The target is the oxalurate catabolism protein HpxZ.

Target sequence: MGRRPAGPVREHPVPEGAPREARAVSAPEIDIPEVRAEVEAAFAAYETALVTNDVAALDGFFLDRPTTLRYGAGENLYGYAEIAAFRAARSPAGLARSLERTVVTTYGRDFAVASTLFRRAGAPGKVGRQMQTWVRMPEGWRVAAAHVSVIDDPG

Starting binder sequence: SDEEEMMKQVGLVLAIARKYEALNDPEGAIRELKKQMKKNKNPYFQKAAKAVIEIFKREIKRQKQ

All structures and binding outcomes described here are computed predictions, with no experimental measurement behind them.

## Step 1: E3S and I55L

With E3S in helix 1 and I55L in helix 3, predicted affinity is much lower, so the starting design remains the current lead. Binder Ile55 rests against target Tyr80, Ala81 and Ala84, whereas leucine reaches only Ala81. The binder also loses Glu3's marginal contact with target Arg90 and Arg62's salt bridge to target Asp64. Leucine's shape may fit poorly, but the two mutations are not tested separately.

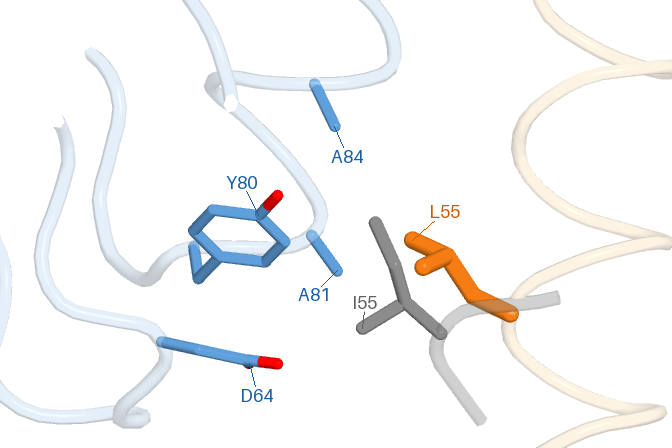
I55L is shown with the old side chain in gray, the new one in orange, and target Asp64, Tyr80, Ala81 and Ala84 in blue. These views use one predicted model apiece and draw its polar contacts as dashes; the description keeps to bonds found in a majority of the models.

## Step 2: I55V

I55V gives higher predicted affinity, and this variant becomes the current lead. Valine keeps contact with target Tyr80 and Ala81 while giving up Ala84. It is β-branched like isoleucine but smaller, which may let it sit more comfortably against the target helix.

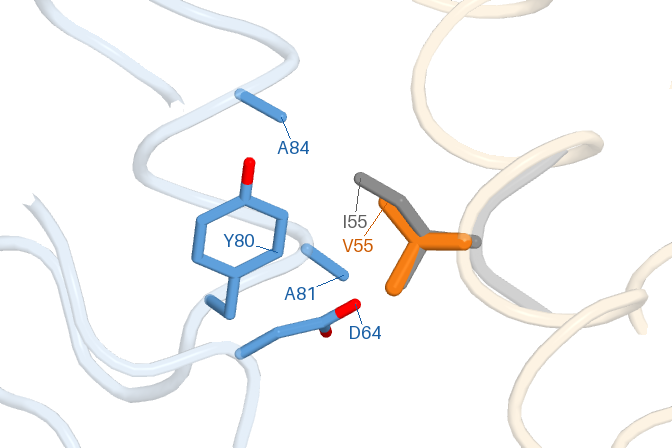
I55V is shown beside target Asp64, Tyr80, Ala81 and Ala84.

## Step 3: A48W

After A48W in helix 3, predicted affinity is far lower, and the mutation is dropped. Binder Ala48 lies against target Ala85, whereas the tryptophan variant cannot be reliably placed on the target. The indole ring probably needs more room than this close approach allows.

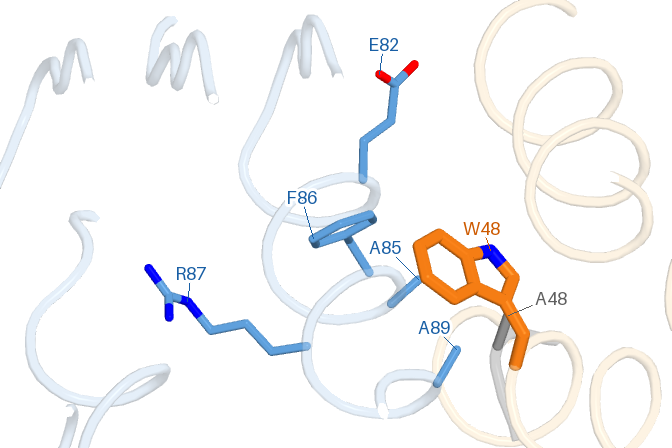
A48W appears with nearby target residues, including Ala85, Phe86 and Ala89.

## Step 4: E21D and A48L

Combining E21D in helix 1 with A48L makes predicted affinity much lower, and neither is kept. In the current lead, Glu21 sits near the like-charged target Glu82 and Ala48 meets target Ala85, but the variant yields no trustworthy binding geometry. Crowding at position 48 would agree with step 3, although E21D may contribute.

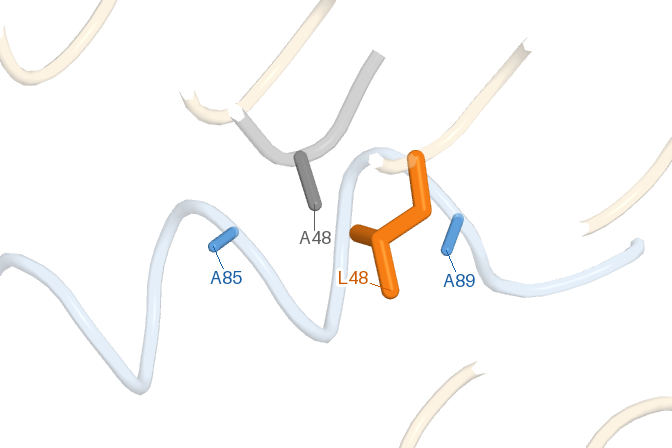
A48L is drawn with target Ala85 and Ala89.

## Step 5: M7E

M7E in helix 1 leaves predicted affinity essentially unchanged and is not adopted. Glutamate gives up methionine's packing against target Phe86, and binder Met6 loses contact with target Arg90. These contacts appear to contribute little.

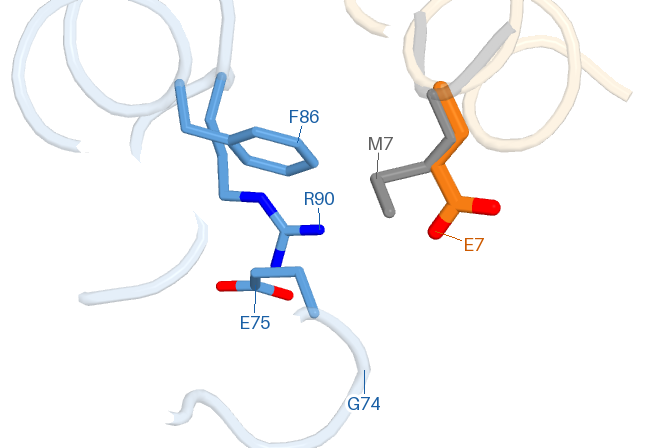
M7E is shown near target Gly74, Glu75, Phe86 and Arg90.

## Step 6: Y44H

With Y44H in helix 3, predicted affinity is about the same, and the current lead stands. Tyrosine leans on target Ala89, while histidine forms a hydrogen bond to that residue's backbone. One modest interaction may simply replace another.

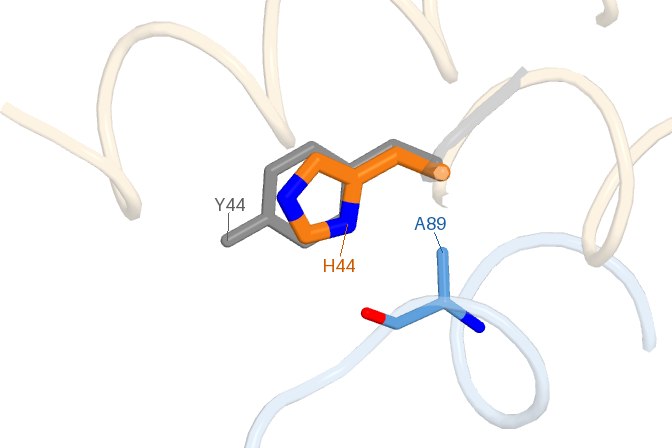
Y44H is shown next to target Ala89.

## Step 7: M7F

M7F has no appreciable effect on predicted affinity, so methionine stays. Both side chains contact target Phe86, and pairing two aromatic rings brings no evident advantage.

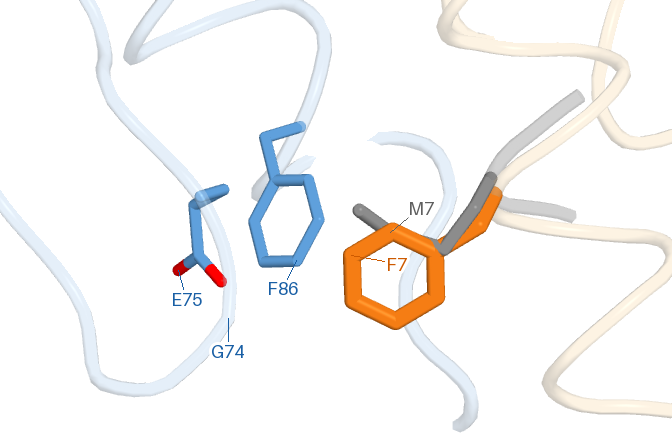
M7F appears alongside target Gly74, Glu75 and Phe86.

## Step 8: R58Y

R58Y in helix 3 lowers predicted affinity and is rejected. Arginine forms a salt bridge with target Asp64, which the neutral tyrosine only grazes. Elsewhere, binder Met7 gains contact with target Glu75 and binder Met6 loses target Arg90. The missing charge pair is the likeliest cause.

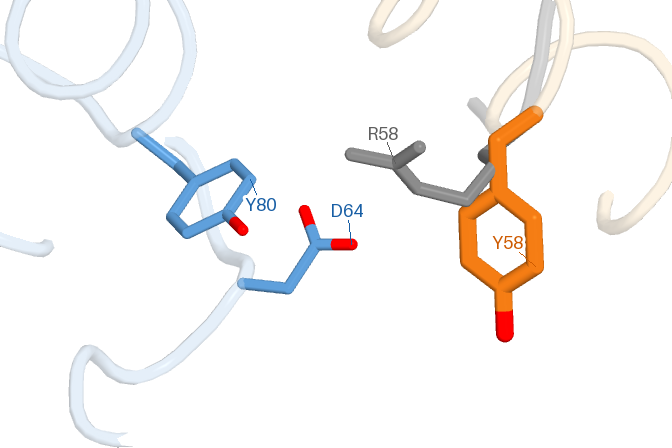
R58Y is drawn with target Asp64 and Tyr80.

## Step 9: Y44I

For Y44I, predicted affinity is comparable to that of the current lead, which is retained. Isoleucine makes only glancing contact with target Ala89. Binder Lys47 also loses that alanine, and binder Met6 loses target Arg90, suggesting that this edge of the interface tolerates looser packing.

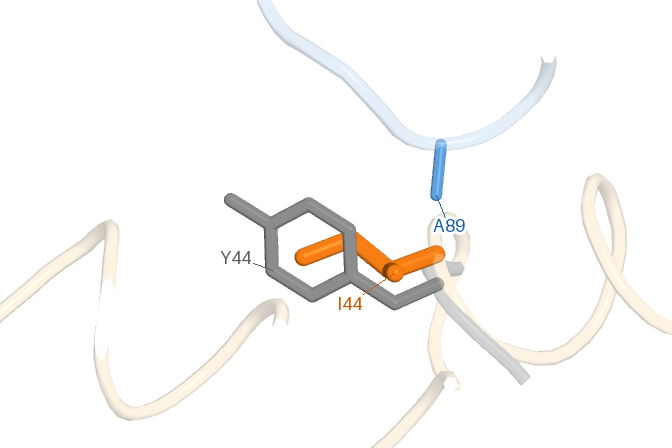
Y44I is shown with target Ala89.

## Step 10: E21K and A51V

Together, E21K and A51V give higher predicted affinity, and both enter the current lead. Lys21 removes a like-charge pairing with target Glu82 and lightly brushes target Pro66, Tyr78 and Gly79. In helix 3, Val51 covers target Ala84 and Ala85, where alanine reaches only Ala84.

Binder Arg18 gains a hydrogen bond to the backbone of target Asn76, binder Arg62 packs against target Arg65, and binder Lys47 loses target Ala89. Reduced repulsion and fuller packing are both plausible causes, and neither mutation can be credited alone.

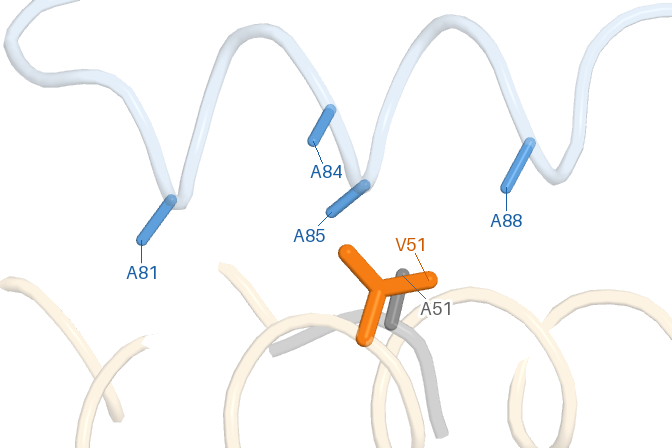
A51V is shown among target Ala81, Ala84, Ala85 and Ala88.

## Step 11: V51S and V55S

When V51S accompanies V55S, predicted affinity is lower, so both valines stay. Ser51 contacts target Ala85 and hydrogen-bonds to its backbone but loses Ala84, while Ser55 loses target Tyr80 and scarcely reaches Ala81. Among other shifts, binder Phe56 leaves target Ala81 and binder Arg58 loses its salt bridge to target Asp64. Small polar side chains seem a poor match for this nonpolar surface.

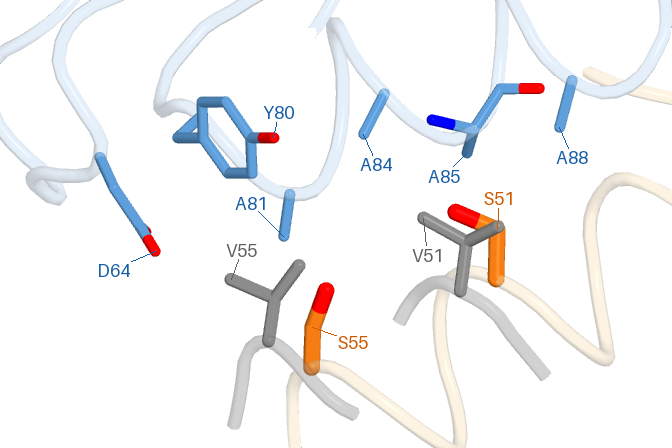
V51S and V55S appear with target Asp64, Tyr80, Ala81, Ala84, Ala85 and Ala88.

## Step 12: K64A

K64A, near the end of helix 3, leaves predicted affinity about level and is not carried forward. Neither lysine nor alanine makes a persistent contact with the target.

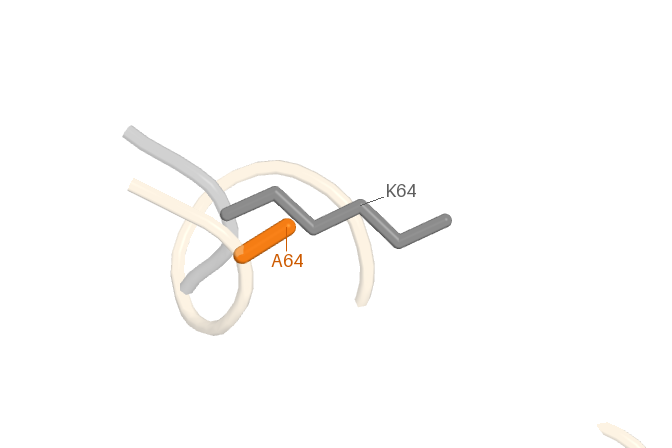
K64A is shown with no target residue close enough to draw.

## Step 13: L14S

With L14S in helix 1, predicted affinity hardly moves, and leucine is retained. Serine still contacts target Glu82, although binder Arg18 loses its packing there and its hydrogen bond to target Asn76. Binder Val51 shifts from target Ala85 to Ala88, while binder Val10 and Lys21 settle against target Ala85 and Pro66, respectively. These gains and losses may cancel.

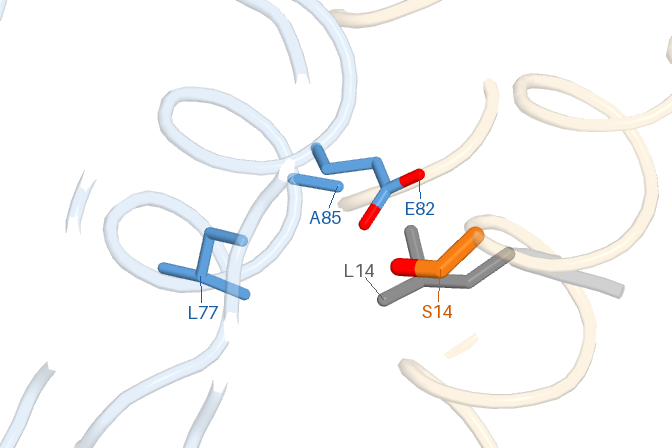
L14S is drawn near target Leu77, Glu82 and Ala85.

## Step 14: V55S

V55S alone results in far lower predicted affinity and is discarded. Serine keeps target Ala81 but loses Tyr80. Binder Phe56 also leaves Ala81, binder Arg18 stops packing against target Glu82, and binder Arg62 loses its salt bridge to target Asp64. New contacts from binder Lys47 to target Ala88 and Ala89 do not compensate.

Valine therefore appears to help seat helix 3. The contacts do not explain why the double mutation in step 11 costs less.

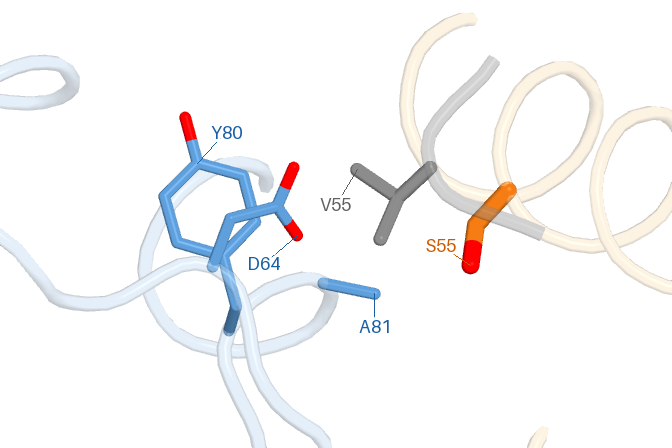
V55S is shown beside target Asp64, Tyr80 and Ala81.

## Step 15: Y44M

Y44M produces no clear change in predicted affinity, and tyrosine stays. Methionine only skims target Ala89, where tyrosine packs. Together with the histidine and isoleucine variants, this suggests that little depends on the side chain here.

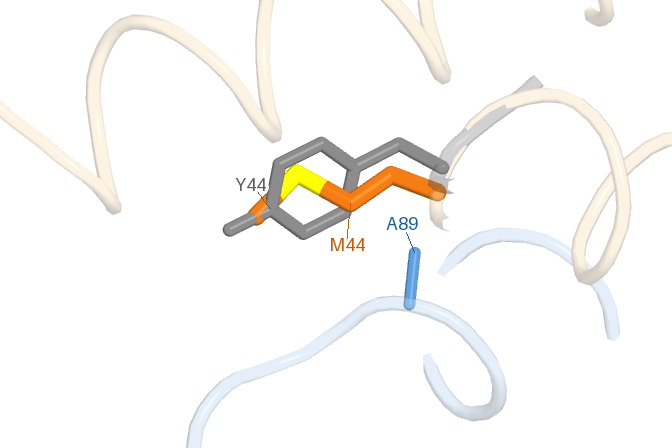
Y44M appears next to target Ala89.

## Step 16: R58V

Under R58V, predicted affinity is much lower, so arginine is kept. Valine loses the salt bridge to target Asp64 and makes no lasting contact in its place. As with R58Y, the result points to a need for a long, positively charged side chain.

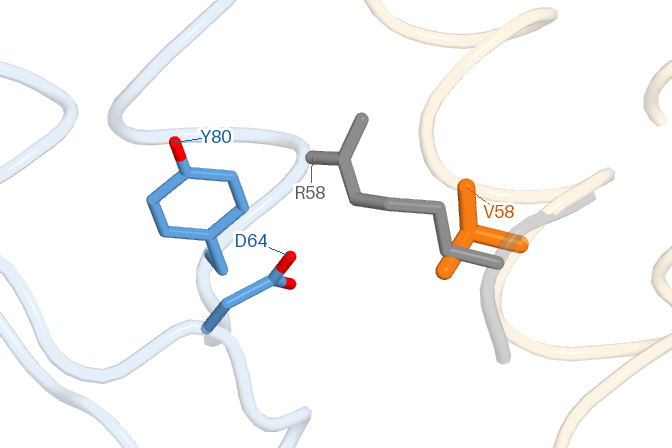
R58V is shown near target Asp64 and Tyr80.

## Step 17: P26L

P26L in helix 2 yields higher predicted affinity and joins the current lead. Neither residue engages the target consistently, so contacts do not explain the gain. Replacing proline may alter the local backbone or the binder's internal packing.

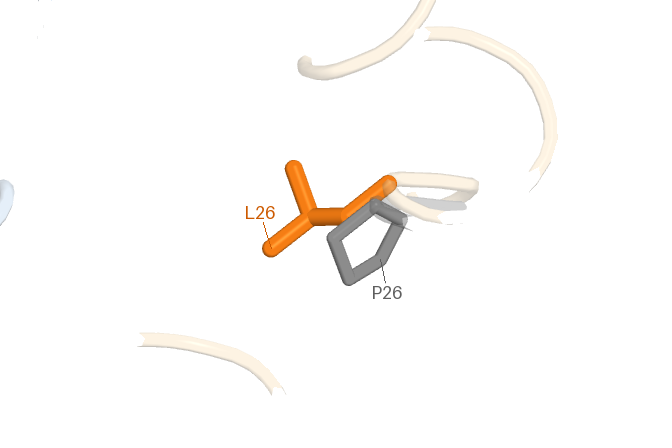
P26L is shown without target residues, as none lies close enough.

## Step 18: K21R and V51L

With K21R and V51L, predicted affinity is lower, and the pair is not adopted. Of lysine's light contacts, Arg21 keeps only target Pro66. Leu51 retains target Ala85 but trades Ala84 for Ala88. Binder Lys47 also gains Ala88, while binder Met6 loses target Phe86. Leucine may be too long for this spot, though K21R could share the responsibility.

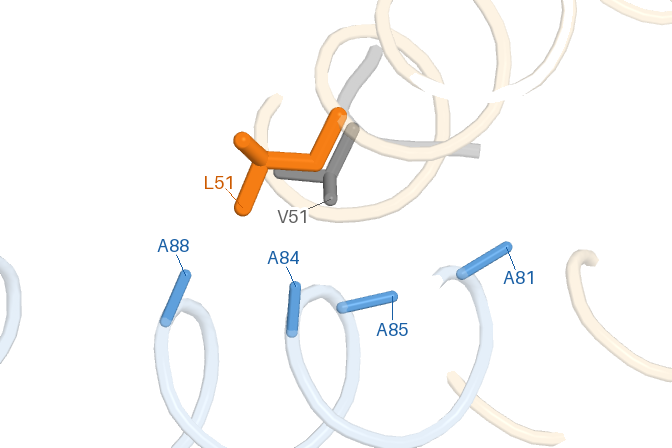
V51L is drawn among target Ala81, Ala84, Ala85 and Ala88.

## Final design

The best design is the step 17 variant, which carries E21K, P26L, A51V and I55V. Its predicted affinity is much higher than that of the starting design, and its interface is modelled with confidence.

Final binder sequence: SDEEEMMKQVGLVLAIARKYKALNDLEGAIRELKKQMKKNKNPYFQKAAKVVIEVFKREIKRQKQ

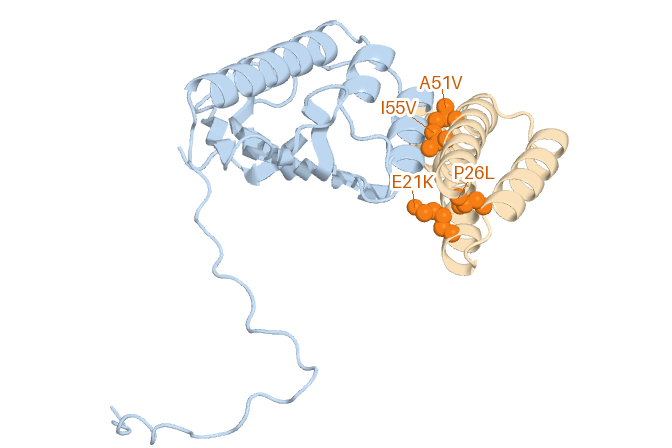
The final complex is shown with the target in pale blue, the binder in pale orange, and side chains that differ from the start as orange spheres.

## What the predictions favor for HpxZ

The predictions favor compact nonpolar side chains on binder helix 3, facing target Tyr80, Ala81, Ala84 and Ala85: alanine at 48 and valine at 51 and 55, with Phe56 alongside. Binder Arg58 supplies an apparently important salt bridge to target Asp64, which binder Arg62 also engages. Binder Arg18 pairs with target Glu82, and lysine at binder position 21 is favored over glutamate, though only tested together with A51V. Away from the interface, leucine is preferred to proline at 26.

The changes to avoid in the binder are bulk at 48, serine at 55 and loss of the positive charge at 58. Leucine at 51 or 55 also looks unfavorable, on the evidence of paired mutations only. Binder positions 7, 14, 44 and 64 accept the replacements tried with little change in predicted affinity.